# Reading a nanobody interface, substitution by substitution

The target is a DUF3791 domain-containing protein from Clostridia, and the sequence used here may be just one domain of it.

Target sequence: MINEKEMDFVVYCVENLANYINEDSVKVFDLLDENELIEGYILKFYDILHTQGKVWIVEDLVEQLEKSGCDEYVSK

The binder is a nanobody (VHH) of 118 residues. Numbering runs sequentially along each chain and follows no antibody scheme.

Starting nanobody: QVQLVETGGGLVQAGGSLRLSCATSGFTLSKGINGWYRQAPGKERELVASINTDGGTYYADSVKGRFTISRDNAKNTISLEMNSLKPDDTAVYYCNIFDLKSYAQWNWGQGTQVTVSS

Computed backbone of the complex, before any changes:
């Protein structure tokens, strides 16, 4: 079960990544979810990831998407 | 393949200092988040300090200003300098490596016992 702090962190990641790549937040959520990065990364490793700064976490998520072959969607 | 060995624990009086060391092999430390966790009897494991790929650090509120994490990539070591120790710092301390590429964590060596007497 996802608690309020974990959900807030997911929203934080999605909104900041969306701003960084200039894309719609719903599309960014779907992109992350399709690559198993919502439950399989952000939530699974919440304890260590939520302690990171905004720039670091956004750049990390871009890299995770690039590893998944999503380069064309995350270009600035 | 990845190995972690914690050393440097011991018995110390309140207000004292200890330096913990984590000897690692099988992983390039700068490619992950490296950290120290602790677990006191009957309590859940907690993240005490971490250092990320860029050298950015995190400290739990209970240790800010007293503990310093550092990393020596050439020697493959992660260190925790602990000052102004309190009885509440008594725990087994474990180092941790989180690999951002494989999503693996290596964090269950033997640990090193830190005991702070009043």
């Amino acid at each position: 079960m996802i608690n309020e702090k974990e959900m807030d962190f997911v929203v934080y990641c999605v909104e900041n990544l969306a701003n960084y790549i200039n894309e719609d937040s719903v599309k960014v959520f779907d992109l992350l979810d399709e690559n198993e990065l919502i439950e399989g990364y952000i939530l699974k490793f919440y304890d260590i990831l939520h302690t990171q700064g905004k720039v670091w976490i956004v750049e990390d998520l871009v890299e995770q998407l690039e590893k998944s072959g999503c380069d064309e969607y995350v270009s600035k | 393949q990845v190995q972690l060995v914690e050393t440097g624990g011991g018995l110390v009086q309140a207000g004292g200092s200890l330096r913990l060391s984590c000897a690692t092999s099988g992983f390039t430390l700068s490619k992950g988040i490296n950290g120290w966790y602790r677990q006191a009897p009957g309590k859940e494991r907690e993240l005490v300090a971490s250092i990320n790929t860029d050298g950015g650090t995190y400290y739990a509120d209970s240790v800010k200003g007293r503990f310093t994490i550092s990393r020596d990539n050439a020697k493959n070591t992660i260190s925790l300098e602990m000052n102004s120790l309190k009885p509440d710092d008594t725990a087994v301390y474990y180092c941790n490596i989180f690999d951002l590429k494989s999503y693996a964590q290596w964090n269950w060596g033997q640990g090193t016992q830190v005991t702070v007497s009043s």

The site is mostly helical. The target presents aromatic and aliphatic side chains (Tyr41, Phe45, Ile48, Trp56) alongside polar ones (Thr51, Gln52, Gln64, Lys67), and the nanobody meets them with all three of its CDR loops.

Nothing here is measured in a lab: all structures and outcomes are computed predictions. Each mutant is built on the best design so far, called the baseline, and compared with it. Substitutions are always in the binder.

## 1. Positions 104 and 106

This mutant has glycine in place of Ala104 and glutamate in place of Trp106, both in CDR3. Its predicted binding far outperforms the starting design's.

Neither old residue touches the target steadily. Now Gly104 grazes the target's Tyr41 and Phe45, and Glu106 rests against Phe45. The binder's Tyr103 leaves those rings for the target's Leu37 and hydrogen-bonds to Ser68 and, through backbone, Gln64. The binder's Asp54 also no longer sits near the like-charged target Glu59. The loop seems to have resettled, though neither substitution can be credited alone. Both carry forward as the new baseline.

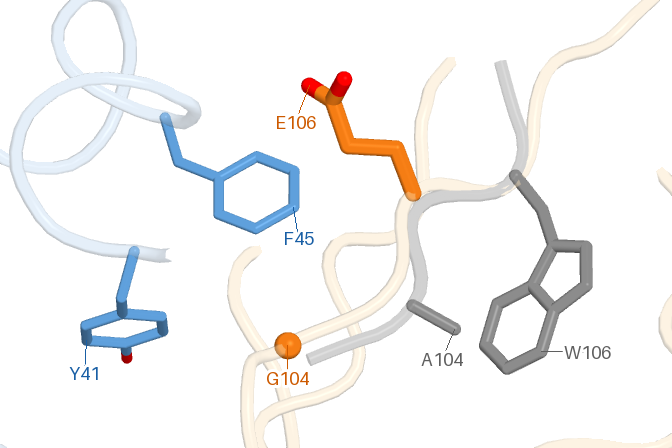
Gly104 and Glu106 near target Tyr41 and Phe45, with the old binder laid onto the new pose, old side chains gray, new ones orange and target residues blue. Each close-up shows one of several predicted models, with close polar atoms joined by dashes; the discussion ignores those that don't recur across predictions.

## 2. Position 98

Glycine in place of Phe98, in CDR3, leaves the predicted hold on the target far looser.

Phe98 lies against the target's Tyr41, Phe45 and Ile48. With glycine, the complex cannot be modelled confidently. The ring probably anchors the binder on this hydrophobic patch, and glycine has no side chain to offer.

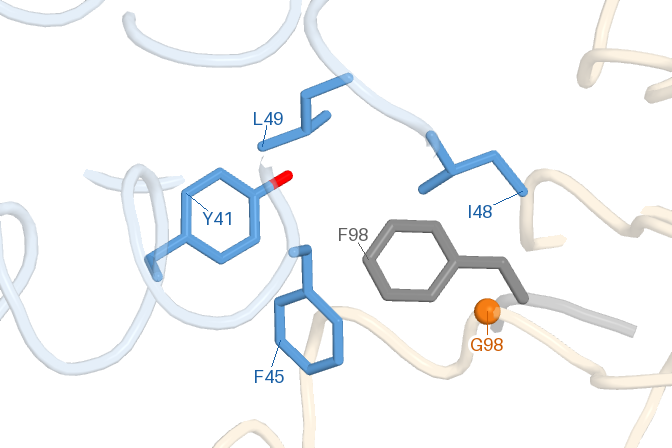
Glycine in place of Phe98, with target Tyr41, Phe45, Ile48 and Leu49.

## 3. Positions 104 and 106

With serine in place of Gly104 and leucine in place of Glu106, the binder likely binds much more loosely.

Ser104 only brushes the target's Phe45, and Leu106, although hydrophobic, fails to keep glutamate's contact with that ring. In CDR2, Asn52 and Thr53 both let go of the target's Trp56. The disturbance thus spreads beyond CDR3, but we cannot assign it to either substitution.

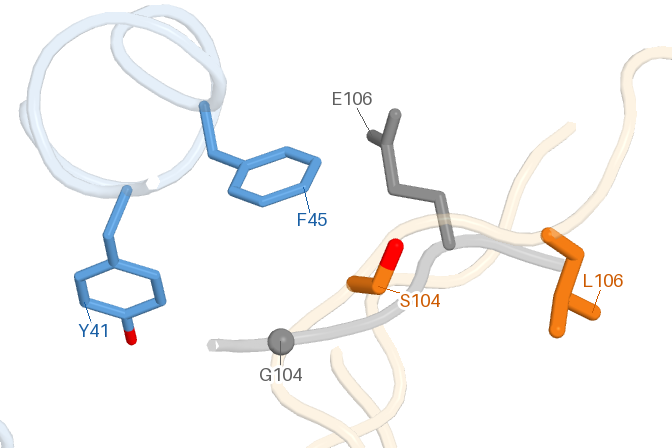
Serine at 104 and leucine at 106, with target Tyr41 and Phe45.

## 4. Position 100

For phenylalanine in place of Leu100, in CDR3, the prediction is a large setback.

Leu100 sits against the target's Trp56 and makes backbone hydrogen bonds to Gln64 and Lys67. Phenylalanine keeps these and also reaches Asp60. However, the binder's Asn52 loses the target's Trp56, and its Tyr103 loses Leu37. The larger ring may nudge its neighbours out of position.

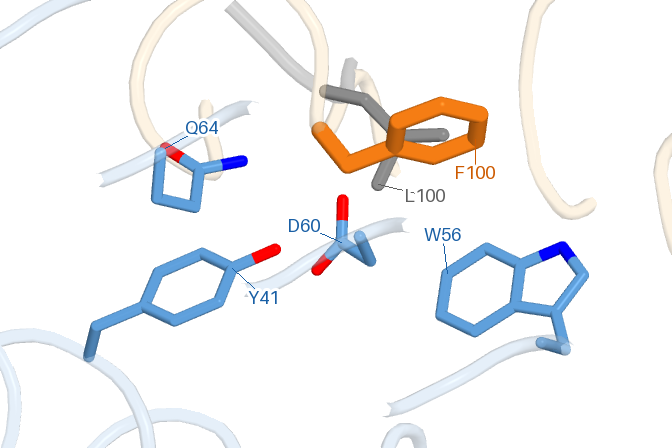
Phenylalanine in place of Leu100, with target Tyr41, Trp56, Asp60 and Gln64.

## 5. Positions 98 and 106

Isoleucine in place of Phe98, together with aspartate in place of Glu106, is predicted to be much worse.

Asp106 still meets the target's Phe45. Ile98 keeps Phe45 and Ile48 but misses Tyr41, and the binder's Tyr103 loses its links to Leu37, Gln64 and Ser68. Both side chains are shorter, and this mutant cannot tell us which matters.

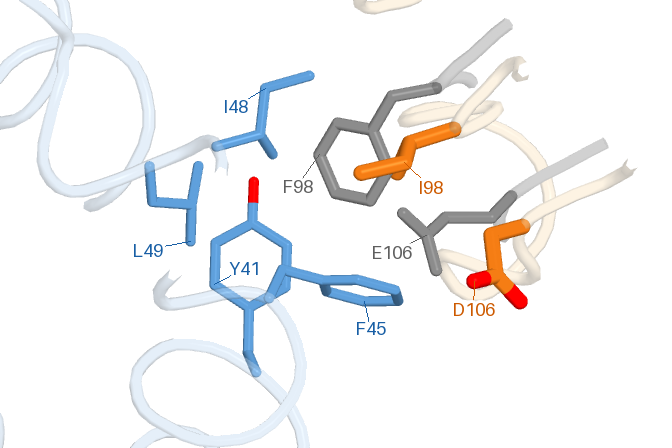
Isoleucine at 98 and aspartate at 106, with target Tyr41, Phe45, Ile48 and Leu49.

## 6. Position 58

With asparagine in place of Tyr58, in CDR2, the modelled hold on the target loosens sharply.

Both residues touch the target's Thr51, so the local contacts hardly explain the result. A small amide may cover Thr51 less well than a broad ring. Farther off, the binder's Tyr103 loses its backbone hydrogen bond to the target's Gln64.

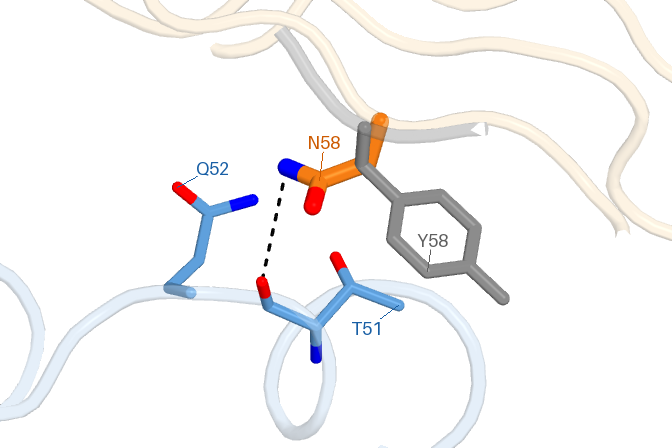
Asparagine in place of Tyr58, with target Thr51 and Gln52.

## 7. Position 52

The mutant with histidine in place of Asn52 falls far short of the baseline in predicted binding.

The binder's Asn52 hydrogen-bonds to the target's Gln52 and leans on Trp56. Histidine yields no dependable model of the complex. It can form hydrogen bonds too, but its ring may be too bulky for this spot.

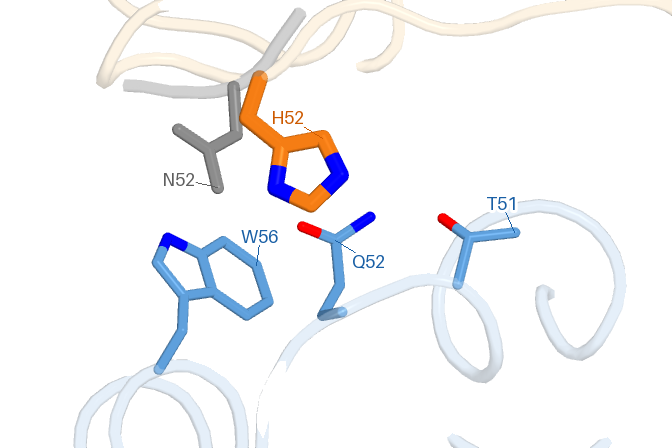
Histidine in place of Asn52, with target Thr51, Gln52 and Trp56.

## 8. Position 98

Tyrosine in place of Phe98 leaves the computed grip much looser.

Tyrosine retains the target's Phe45 and Ile48 but loses Tyr41, and the backbone hydrogen bond from binder 103 to target Gln64 disappears. The only addition is a hydroxyl, which plausibly shifts the ring or is costly to bury in a hydrophobic patch.

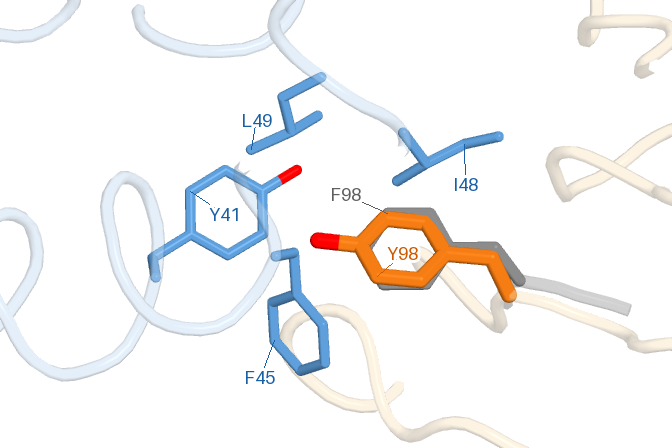
Tyrosine in place of Phe98, with target Tyr41, Phe45, Ile48 and Leu49.

## 9. Position 52

With tyrosine in place of Asn52, the binder is expected to bind far more weakly.

Where asparagine engages the target's Gln52 and Trp56, tyrosine gives no reliable binding arrangement. Together with the histidine result, this suggests that the position suits a compact polar side chain better than a ring.

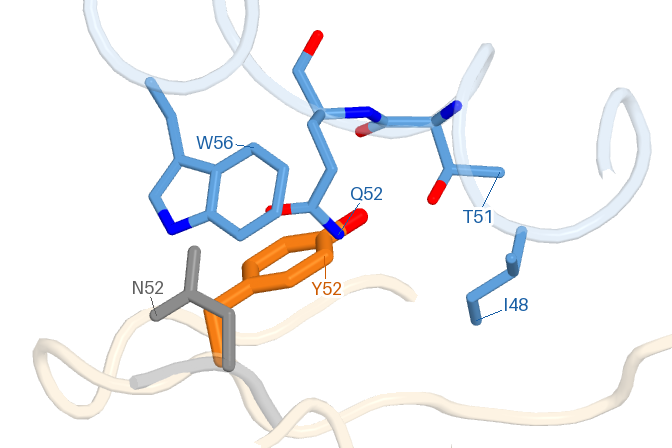
Tyrosine in place of Asn52, with the mutant laid onto the earlier design's pose beside target Ile48, Thr51, Gln52 and Trp56.

## 10. Positions 100 and 103

For asparagine in place of Leu100 and glutamine in place of Tyr103, the prediction is a roughly neutral change.

Asn100 keeps the target's Trp56 and the backbone bond to Gln64, loses the one to Lys67, and adds a hydrogen bond to Asp60. Gln103 makes only glancing contact, giving up tyrosine's links to the target's Asn35 backbone, Leu37, Gln64 and Ser68. The binder's Lys101 gains a salt bridge with target Glu63. Gains and losses may cancel, and neither substitution is kept.

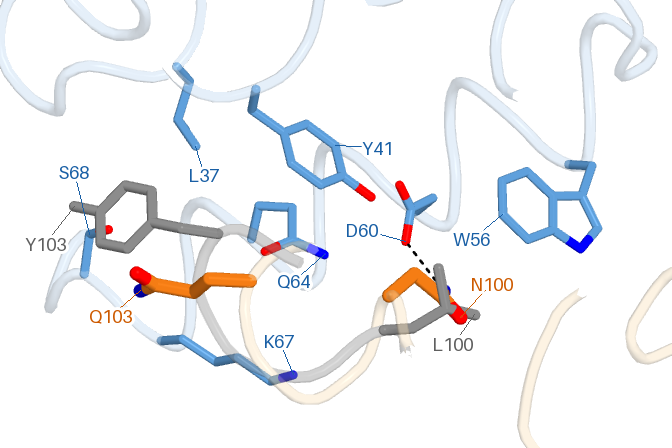
Asparagine at 100 and glutamine at 103, with target Leu37, Tyr41, Trp56, Asp60, Gln64, Lys67 and Ser68.

## 11. Positions 33 and 103

Leucine in place of Ile33, in CDR1, with phenylalanine in place of Tyr103, comes out far worse in the prediction.

Leu33 touches the same target residues as isoleucine: Ile48, Gln52 and Trp56. Phe103, lacking the hydroxyl, loses tyrosine's hydrogen bonds and its Leu37 contact, and lies against the target's Lys67 instead. The visible change is mostly at 103, but leucine's different shape could also contribute.

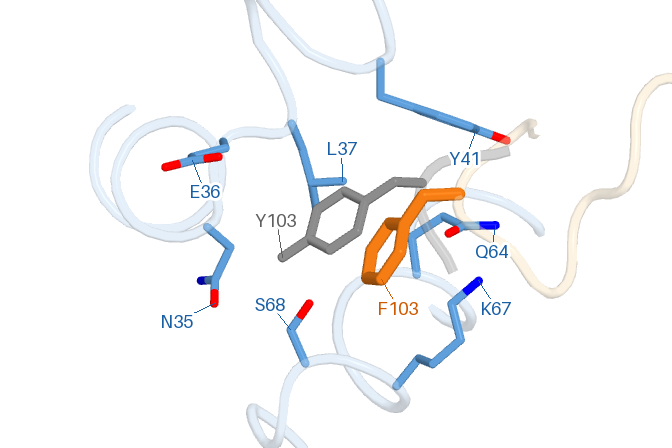
Phenylalanine in place of Tyr103, with target Asn35, Leu37, Gln64, Lys67 and Ser68.

## 12. Positions 52 and 104

With tyrosine in place of Asn52 and glutamine in place of Gly104, the predicted hold loosens greatly.

The complex is too uncertain for new contacts to be read. Tyr52 alone has the same effect, presumably by disrupting the fit against the target's Gln52 and Trp56. We learn only that Gln104 does not rescue it.

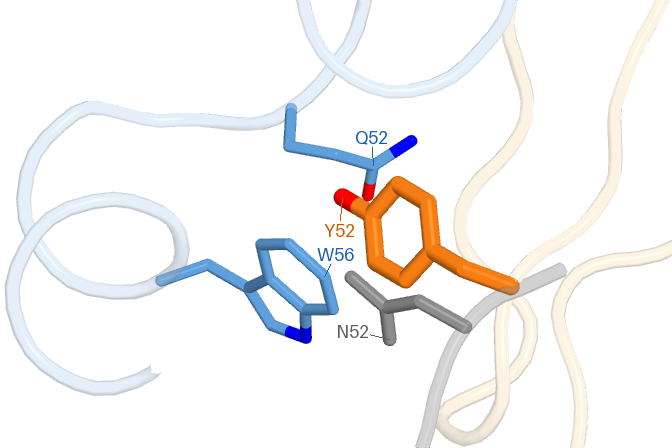
Tyrosine in place of Asn52, with target Gln52 and Trp56.

## 13. Position 98

The mutant with only isoleucine in place of Phe98 underperforms the baseline by a wide margin in predicted binding.

Ile98 again holds the target's Phe45 and Ile48 without Tyr41, and the binder's Leu100 picks up Tyr41 to no apparent benefit. This substitution is therefore enough for a large loss without Asp106. Hydrophobicity alone seems insufficient, and the flat ring's shape probably matters.

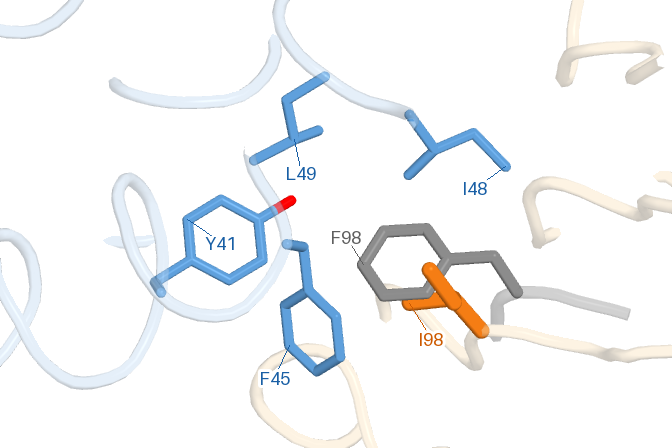
Isoleucine in place of Phe98, with target Tyr41, Phe45, Ile48 and Leu49.

## 14. Position 103

Glycine in place of Tyr103 leaves the predicted hold tighter.

Tyrosine's contacts with the target's Asn35, Leu37 and Ser68 vanish, while the backbone hydrogen bond to Gln64 remains. The contacts do not explain the gain. Perhaps glycine's flexibility lets CDR3 settle more comfortably against the helix. Gly103 joins Gly104 and Glu106 in the new baseline.

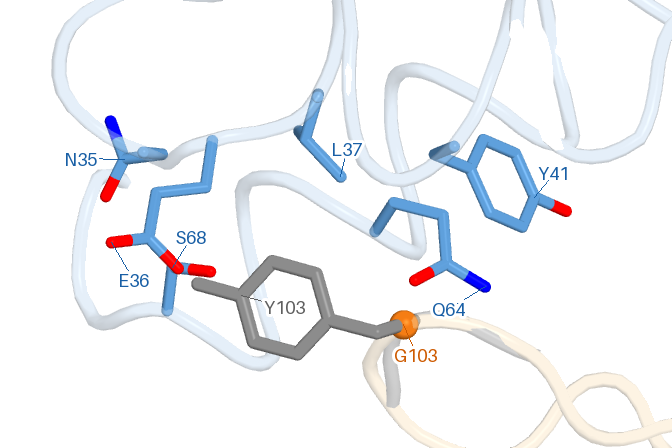
Glycine in place of Tyr103, with target Asn35, Leu37, Gln64 and Ser68.

## 15. Position 103

With arginine in place of Gly103, the binder likely binds far more loosely.

Arginine reaches the target's Asn35 backbone, Leu37 and Ser68, much as tyrosine does. But the backbone bond to Gln64 is lost, and the binder's Ser102 leaves the target's Lys67. Placement of the loop appears to count for more here than extra side-chain contacts.

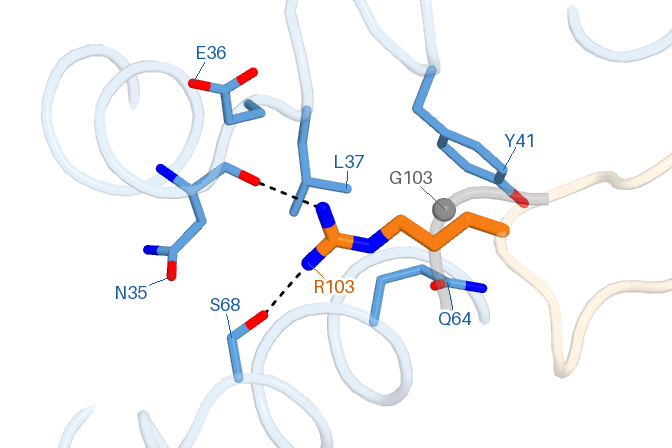
Arginine in place of Gly103, with target Asn35, Leu37, Gln64 and Ser68.

## 16. Position 98

For tyrosine in place of Phe98, now alongside Gly103, the computed result is a major setback.

As before, Tyr98 misses the target's Tyr41 and position 103 loses its backbone bond to Gln64. A new salt bridge from binder Lys101 to target Glu63 does not compensate. The hydroxyl seems unwelcome on either baseline.

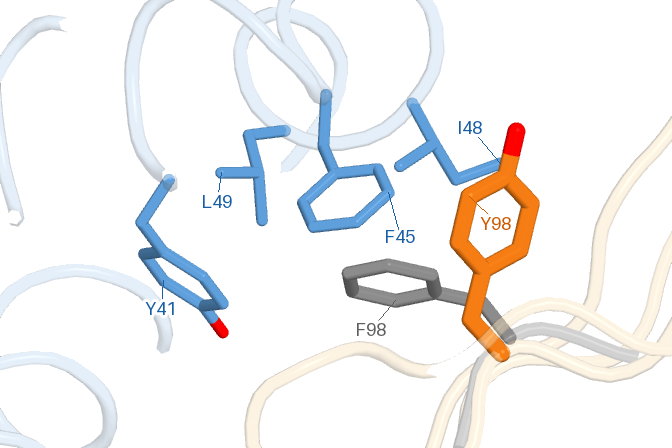
Tyrosine in place of Phe98, with target Tyr41, Phe45, Ile48 and Leu49.

## 17. Position 100

Valine in place of Leu100 is predicted to be far worse.

Valine keeps the target's Trp56 and the backbone bonds to Gln64 and Lys67, although the binder's Ser102 slips off Lys67. These contacts explain little. Shape may be the issue: leucine and asparagine branch farther from the backbone than valine does, and both are less bulky than phenylalanine.

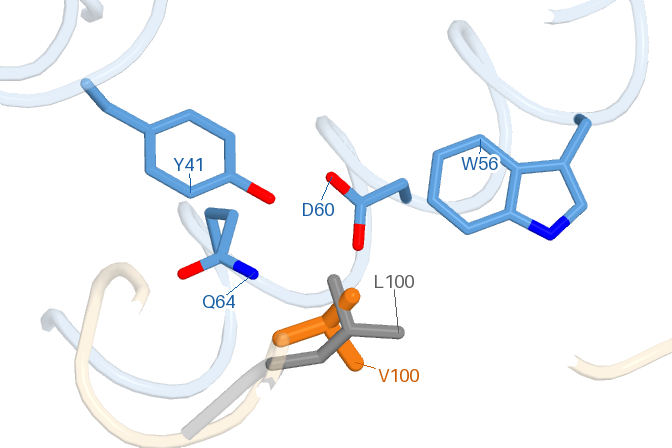
Valine in place of Leu100, with target Tyr41, Trp56, Asp60 and Gln64.

## 18. Position 53

With methionine in place of Thr53, in CDR2, the modelled hold slackens considerably.

Threonine hydrogen-bonds to the target's Trp56. Methionine only skims that residue, and the binder's Asn52 loses contact with it too. A short polar side chain probably helps seat CDR2 here in a way that a long nonpolar one cannot.

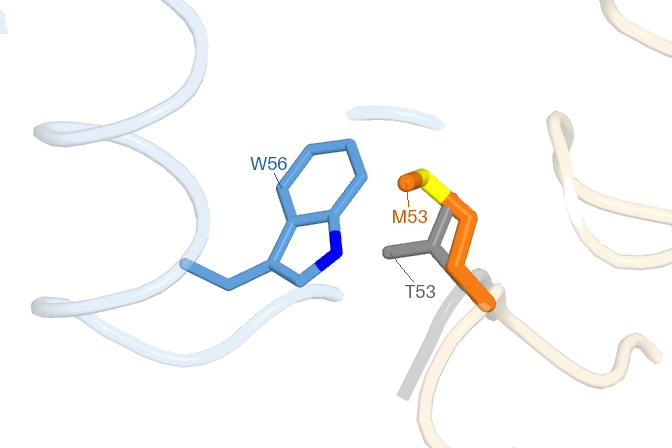
Methionine in place of Thr53, with target Trp56.

## What this target wants

The best design overall is mutant 14, carrying Gly103, Gly104 and Glu106. It is predicted to bind far better than the start, and its interface is modelled with confidence.

Final nanobody: QVQLVETGGGLVQAGGSLRLSCATSGFTLSKGINGWYRQAPGKERELVASINTDGGTYYADSVKGRFTISRDNAKNTISLEMNSLKPDDTAVYYCNIFDLKSGGQENWGQGTQVTVSS

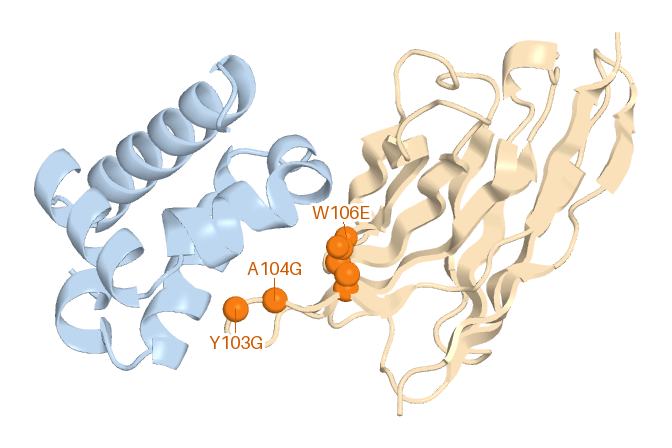
The whole final complex, with the target pale blue, the binder pale orange and side chains that differ from the start as orange spheres.

The predictions favor phenylalanine at binder position 98, spanning the target's Tyr41, Phe45 and Ile48. Glycine, isoleucine and tyrosine all fare much worse there.

Around the target's Gln52 and Trp56, they favor small polar side chains at binder positions 52 and 53, asparagine and threonine, and a medium-sized leucine at 100. Asparagine at 100 is tolerated, but tested only with a second substitution. The binder's Tyr58 is preferred over asparagine against target Thr51. Its Ile33 and framework Leu47 also touch target Ile48, though neither is tested alone.

Further along CDR3, the predictions favor glycine at 103, with backbone hydrogen bonds from 100 and 103 to the target's Gln64. Gly104 and Glu106 are favored as a pair near the target's Phe45.

On this evidence, avoid rings at binder position 52, methionine at 53, phenylalanine or valine at 100, and arginine at 103. Avoid, too, judging a substitution by the contacts it adds, since the predictions here can favor a side chain that touches less.